The target is the sugar 3,4-ketoisomerase QdtA cupin domain-containing protein.

Target sequence: MLKIKSKISDKLLHIVYSSEEFTQERTELVGPDSFIQCAYLKLEKGKTFKPHRHIWKSPSYNKVIAQESWVVINGSVKALFFDTDGTFLESHILNAGDASFTLEGGHTYEILEDDTLVYEYKTGPYEGQERDKEFF

Starting minibinder sequence: SYLGVLSEGRQATVRFVLRVLYRFAMRGDFDKVANNLRFFVEQGYMKAEDAAKALAELKKVGSVEEAKRVVEEQAGRSDDPKAKALAELARQ

A model of the two together, with the target as the first chain:
């Protein structure tokens, strides 16, 4: 697991997980305070869970920011990570099964292979590209 | 022109990194200038020695136009097509 912190605020901005790191039955990929939540589950045939439903929560937030994850299904992606002021921090290659999380700060991606497939997860509600992001 | 060695998306990323670099130089934030120069070194746009010289010269500039010329000159020292593309983008 790679953690990338702001040089301004020391806050955690970006996280990278390699699929090779997931040896536990359940791994929490982000901290409990993040809007985006993700766990990696390594399961065996026959595992099941008691039926349940989720409950409504009433969290208290002053304001929210869209947080984003890329989960690479196939192919390869170079993720480029920036601080909140546009300072370059790091770049990393994501292969099939790898994931990135941006909690805050800038990022972009370069696709390294044809036919690269990615699930992009974002915190909602989504109101269109114009209302979700800005370019430096 | 060497811009064709870069996709339009890569050109946009380089322009962004340059724009932010010039802003940091004008504010005297040379630690952040160094970080954005490191982007060019790590991504193959500039040799480490040329980036070190660019940083030293960027500490002496008094305008964005002077900063652009410093980056253009130092990137242009390399024969690498990506470095030539960086020099062309810095000129813009």
């Amino acid at each position: 697991m790679l953690k990338i912190k702001s040089k301004i605020s020391d806050k955690l901005l970006h996280i990278v997980y390699s699929s090779e790191e997931f040896t536990q039955e359940r791994t929490e990929l982000v901290g409990p305070d993040s809007f985006i939540q993700c766990a990696y589950l390594k399961l065996e045939k026959g595992k099941t869970f008691k039926p349940h439903r989720h409950i409504w929560k009433s969290p208290s937030y002053n304001k929210v920011i869209a947080q984003e994850s890329w989960v690479v299904i196939n192919g390869s992606v170079k993720a480029l990570f920036f601080d909140t002021d546009g300072t370059f921090l790091e770049s990393h290659i994501l292969n099939a099964g790898d994931a990135s999380f941006t909690l805050e700060g800038g990022h972009t991606y370069e696709i390294l292979e044809d036919d690269t497939l990615v699930y992009e997860y974002k915190t909602g509600p989504y109101e269109g590209q114009e209302r979700d992001k800005e370019f430096f | 022109s060497y811009l064709g060695v870069l996709s339009e998306g890569r050109q946009a990323t380089v322009r962004f990194v340059l724009r932010v670099l010039y802003r940091f130089a004008m504010r005297g934030d040379f630690d952040k200038v160094a970080n954005n120069l490191r982007f060019f070194v790590e991504q193959g746009y500039m040799k480490a020695e040329d980036a070190a010289k660019a940083l030293a010269e960027l500490k002496k500039v008094g305008s964005v136009e002077e900063a652009k010329r410093v980056v253009e000159e130092q990137a242009g020292r390399s024969d690498d097509p990506k470095a030539k593309a960086l020099a062309e983008l810095a000129r813009q």

All structures and binding outcomes described here come from computation, and none from experiment.

The first design carries F24R and ranks far lower than the starting sequence, which remains the parent sequence. Phe24, in the binder's first helix, rests against Asp85 and Thr87 in a target loop. Arginine could in principle pair with Asp85, yet the variant has no reliable placement on the target. This suggests that the loop is better served by a flat, nonpolar ring than by a flexible, charged chain.

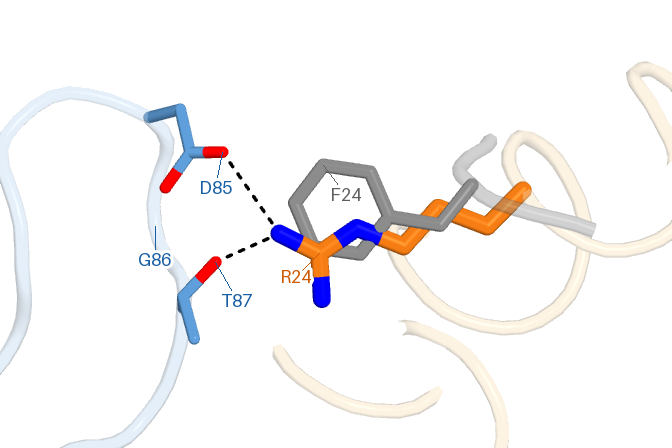
F24R is shown beside target Asp85, Gly86 and Thr87, with the old side chain in gray, the new one in orange and the target's residues in blue. In every panel, a dashed line is a polar contact in that particular model; only those that persist from model to model count as bonds in the text.

With E42L, in the binder's second helix, computed binding goes down. Glu42 only grazes target Phe88, and leucine does the same, so the added hydrophobic surface finds no real packing. The contacts do not explain the decline, and the glutamate stays.

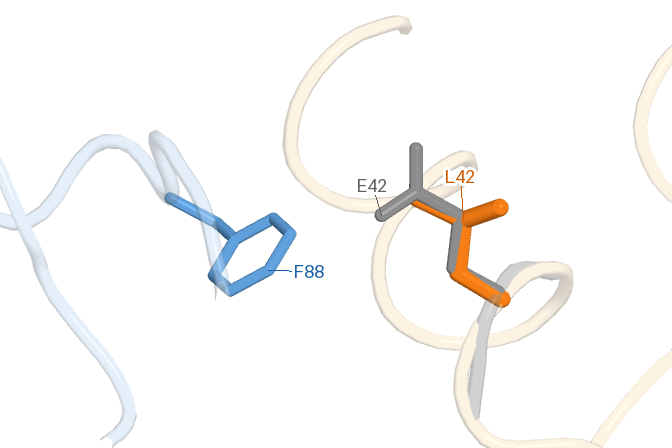
The E42L change is shown next to target Phe88.

F39S, also in the second helix, is predicted to be harmless, ranking about level with the parent sequence. Binder Phe39 lies against target Leu80 and Phe88, whereas the small serine reaches only Phe88. Elsewhere, binder Lys32 loses its packing against target Asp85, while binder Glu42 settles onto target Phe88 and hydrogen-bonds to Ser91. These gains may offset the missing ring. The change is not carried forward.

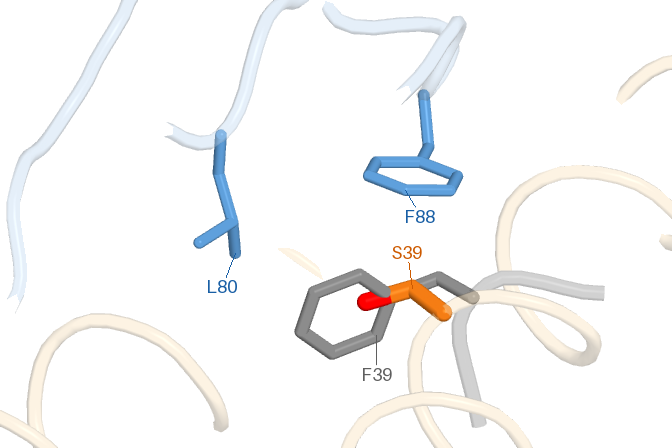
F39S is shown with target Leu80 and Phe88.

The K32A change is predicted to destabilize the complex severely. Lys32, in the binder's second helix, lies against target Asp85 and forms a salt bridge with it. Alanine has neither the reach nor the charge to do so, and the binder's position becomes uncertain. The charge pair probably helps anchor the binder to this loop, and the lysine is retained.

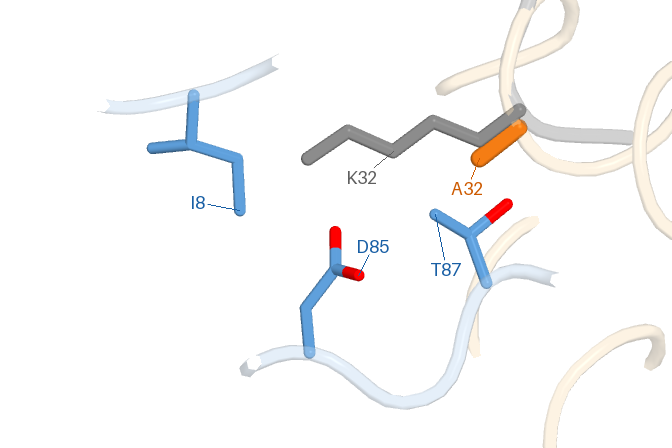
K32A is shown with target Ile8, Asp85 and Thr87.

A design with F39I ranks far below the parent sequence and is set aside. In place of the ring's contacts with target Leu80 and Phe88, there is no dependable model of the complex. Since serine is tolerated here, loss of the ring alone cannot account for this. Isoleucine branches at its beta carbon, and that bulk close to the helix backbone may fit poorly.

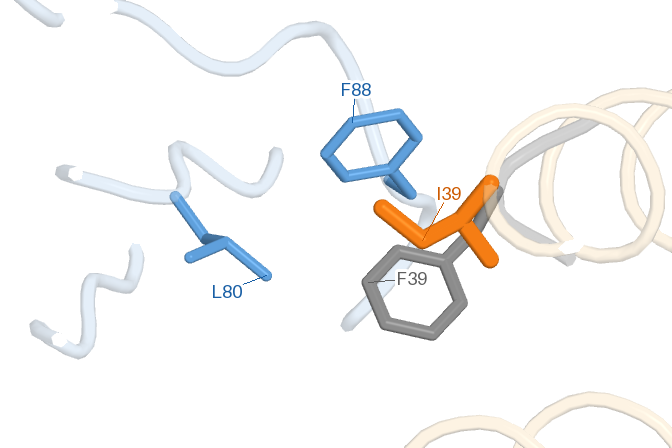
F39I is shown beside target Leu80 and Phe88.

F39Y leaves computed binding essentially unchanged. Tyrosine keeps the aromatic ring and covers target Leu80 and Phe88 as phenylalanine does. Its hydroxyl gains no evident partner, which is consistent with a neutral result, and the parent sequence keeps Phe39.

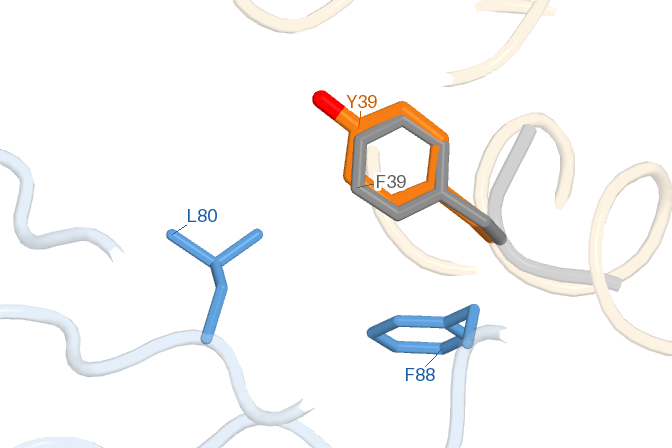
The F39Y change is shown with target Leu80 and Phe88.

N35A, in the binder's second helix, is predicted to be helpful. Asn35 sits against target Thr87, while alanine makes only glancing contact with Thr87 and Phe88. Binder Lys32 also loses its packing against target Asp85, so added contact does not explain the gain. Alanine favors helices more than asparagine does, and it may also avoid the cost of stripping water from a polar amide. This design becomes the parent sequence.

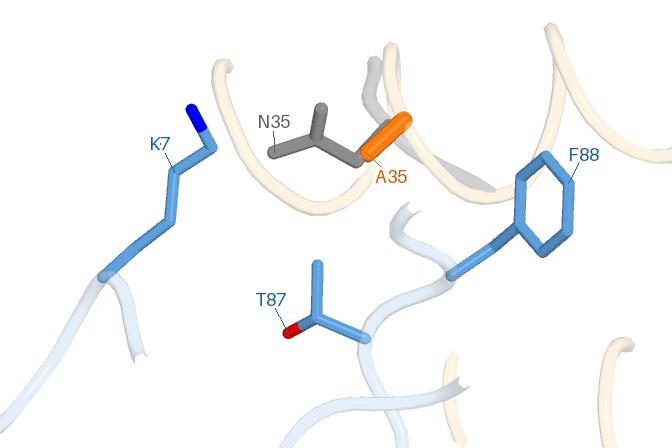
N35A is shown with target Lys7, Thr87 and Phe88.

With N36L, computed binding goes down sharply. Binder Asn36, in the second helix, hydrogen-bonds to the backbone of target Phe88. Leucine is similar in size, but its side chain cannot form that bond, and the variant cannot be placed on the target with confidence. The bond likely helps hold the helix in register with the target loop. Asn36 is kept.

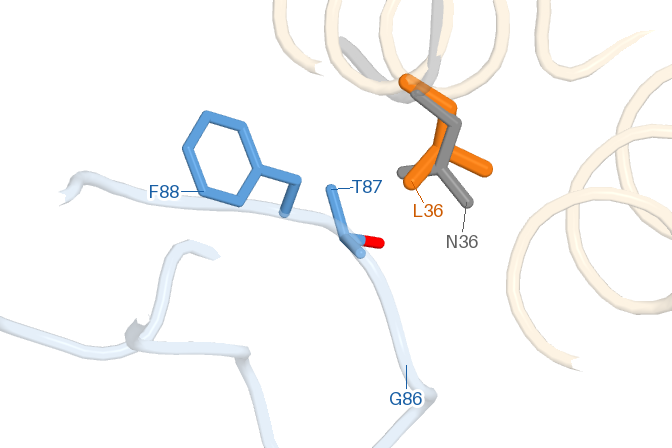
N36L is shown laid onto the parent's pose, near target Gly86, Thr87 and Phe88.

The R38V change is predicted to be very harmful and is dropped. Binder Arg38 extends from the second helix along target Phe88 and hydrogen-bonds to the backbone of Leu89. With valine, no convincing bound arrangement emerges. A short, branched, nonpolar side chain cannot donate the hydrogen bond and presumably lacks the reach to replace the packing.

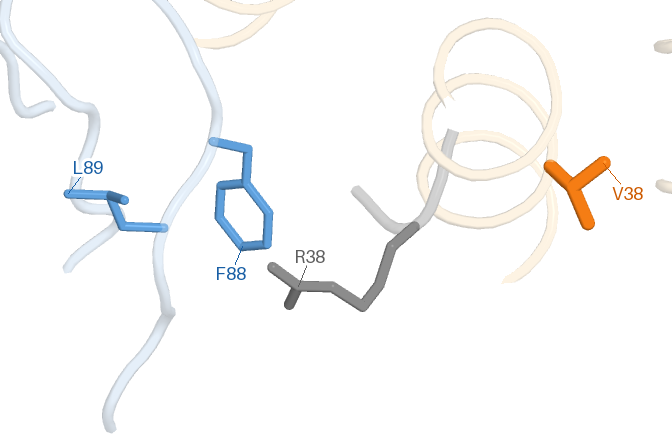
R38V is shown superimposed on the parent's pose, beside target Phe88 and Leu89.

The next design, A35V, ranks much lower than the parent sequence, so alanine stays. Binder Ala35 just brushes target Thr87 and Phe88, and valine leaves the binding geometry unresolved. Size alone is an unlikely cause, because asparagine is accommodated here in the starting sequence. Valine's beta branch may crowd the target loop or weaken the binder's helix.

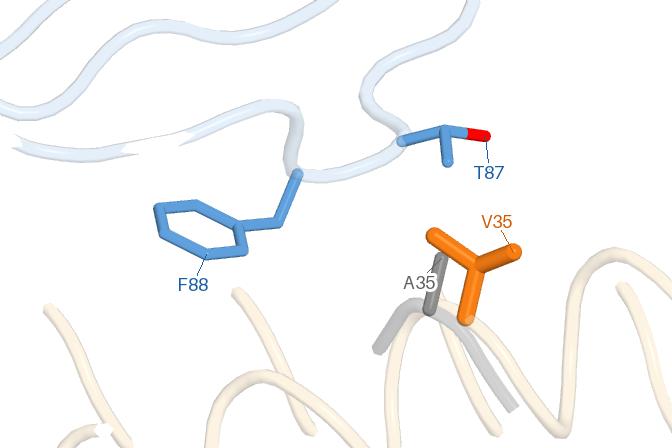
A35V is shown with target Thr87 and Phe88.

E42R is predicted to destabilize the complex strongly and is not kept. Binder Glu42 lightly touches target Phe88 and Ser91, whereas arginine makes no consistent contact with the target. Binder Arg38, one helical turn away, also loses both its packing against target Phe88 and its bond to the Leu89 backbone. Glu42 may help position Arg38 through charge attraction. That would fit both variants, since leucine removes the attraction and arginine turns it into repulsion.

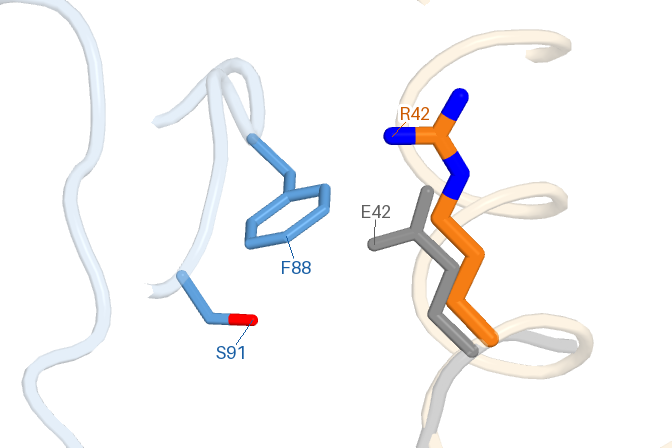
E42R is shown beside target Phe88 and Ser91.

With F16M, in the binder's first helix, computed binding goes up. Phe16 contacts target Phe82, Gly86 and Phe136, and methionine keeps both aromatic partners while giving up Gly86. Its flexible, sulfur-containing chain may adapt to those rings better than a rigid phenyl group, although the contacts alone do not establish this. F16M joins N35A in the parent sequence.

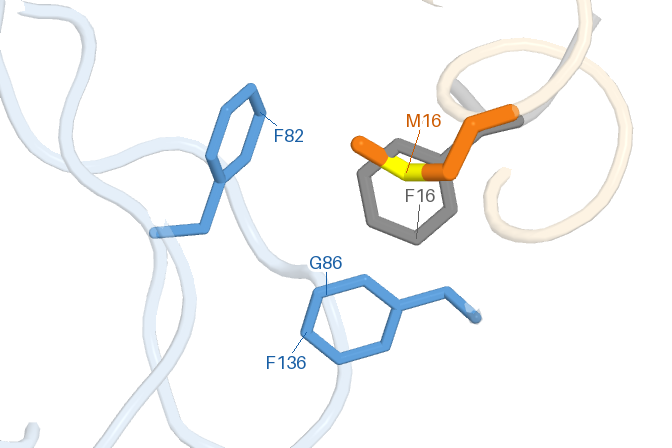
F16M is shown with target Phe82, Gly86 and Phe136.

The R10Q change, also in the first helix, is predicted to stabilize the complex. Binder Arg10 forms a salt bridge with target Glu110, while glutamine hydrogen-bonds to the same residue and rests against it. A salt bridge can yield little once the costs of desolvating its charges and ordering a long side chain are paid, so the shorter, neutral amide may be the better fit. The parent sequence now carries R10Q/F16M/N35A.

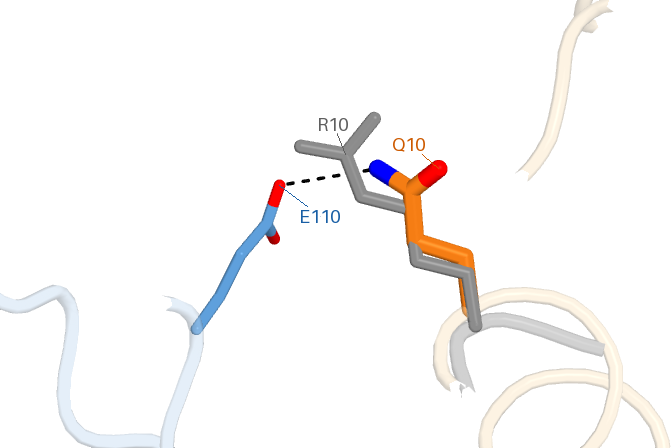
R10Q is shown next to target Glu110.

A design with N36T ranks lower and is not carried forward. In the current parent sequence, binder Asn36 hydrogen-bonds to the backbone of both target Gly86 and Phe88. Threonine holds no lasting contact with the target, and binder Phe39 loses its contact with target Leu80. Together with the leucine result, this suggests that neither size nor polarity is enough, and that the site depends on the reach and geometry of the asparagine amide.

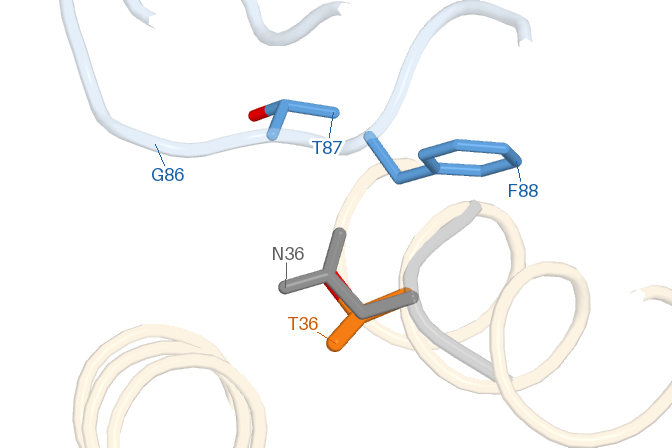
N36T is shown with target Gly86, Thr87 and Phe88.

Q43E, in the binder's second helix, makes little difference to computed binding. Gln43 hydrogen-bonds to target Lys78 and Ser91. Glutamate instead lies against Lys78 and forms a salt bridge with it, but gives up the Ser91 bond and brings a negative charge close to target Glu110. The gain and the costs plausibly cancel, and Gln43 is retained.

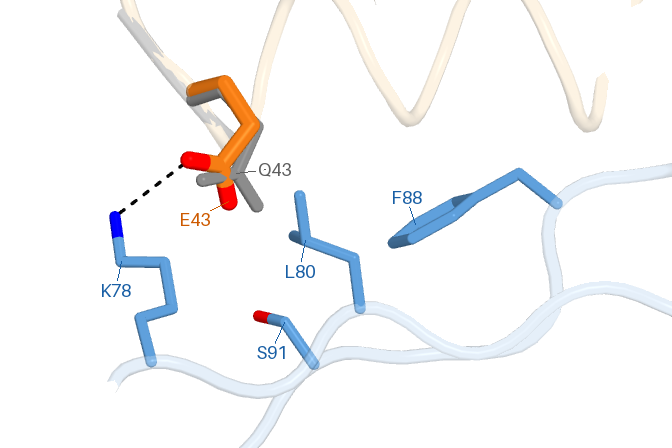
Q43E is shown with target Lys78, Leu80, Phe88 and Ser91.

V20T, in the binder's first helix, is predicted to be harmless but brings no clear benefit. Val20 sits against target Gly86, whereas the similarly shaped, more polar threonine only skims Asp85 and Gly86. Binder Gln10 also loses its packing against target Glu110, and binder Asn36 its bond to the target's Gly86 backbone. The contacts do not show why these losses cost so little. The parent sequence keeps valine.

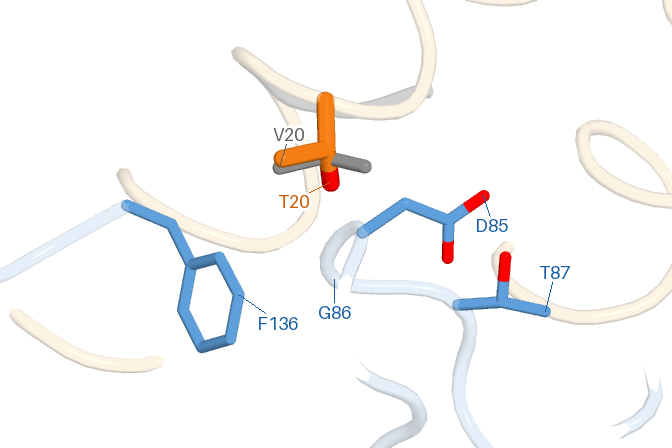
V20T is shown with target Asp85, Gly86, Thr87 and Phe136.

The best design overall is R10Q/F16M/N35A, which ranks far higher than the starting sequence and has a confidently predicted interface.

Final sequence: SYLGVLSEGQQATVRMVLRVLYRFAMRGDFDKVAANLRFFVEQGYMKAEDAAKALAELKKVGSVEEAKRVVEEQAGRSDDPKAKALAELARQ

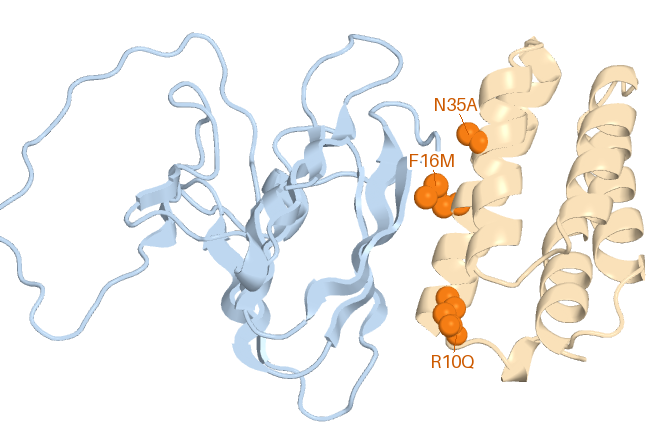
The whole final complex is shown with the target in pale blue, the binder in pale orange and the side chains that differ from the start as orange spheres.

The predictions favor a binder whose two helices hold the target loop from Asp85 to Phe88 and cover the neighboring strand residues. The clearest requirements on the binder are an aromatic ring at position 24 against target Asp85 and Thr87, a lysine at 32 paired with Asp85, an asparagine at 36 bonded to the backbone of Gly86 and Phe88, and an arginine at 38 that lies along Phe88 and bonds to the backbone of Phe88 and Leu89. Every replacement tried at these positions lowers computed binding. Binder Glu42 is also favored despite its marginal contact, possibly because it supports Arg38.

Around this core, the preferred binder residues are a small alanine at 35, a flexible, hydrophobic methionine at 16 against target Phe82 and Phe136, and a neutral glutamine at 10 facing target Glu110. In the final model, binder Val17 also contacts target Phe82 and binder Arg19 bonds to the backbone of target Phe136, though neither position is varied. The binder has some latitude elsewhere, accepting valine or threonine at 20, glutamine or glutamate at 43, and phenylalanine, tyrosine or serine at 39. The predictions argue against beta-branched side chains at 35 and 39, a positive charge at 24 or 42, and the exchange of the second helix's polar anchors for nonpolar residues.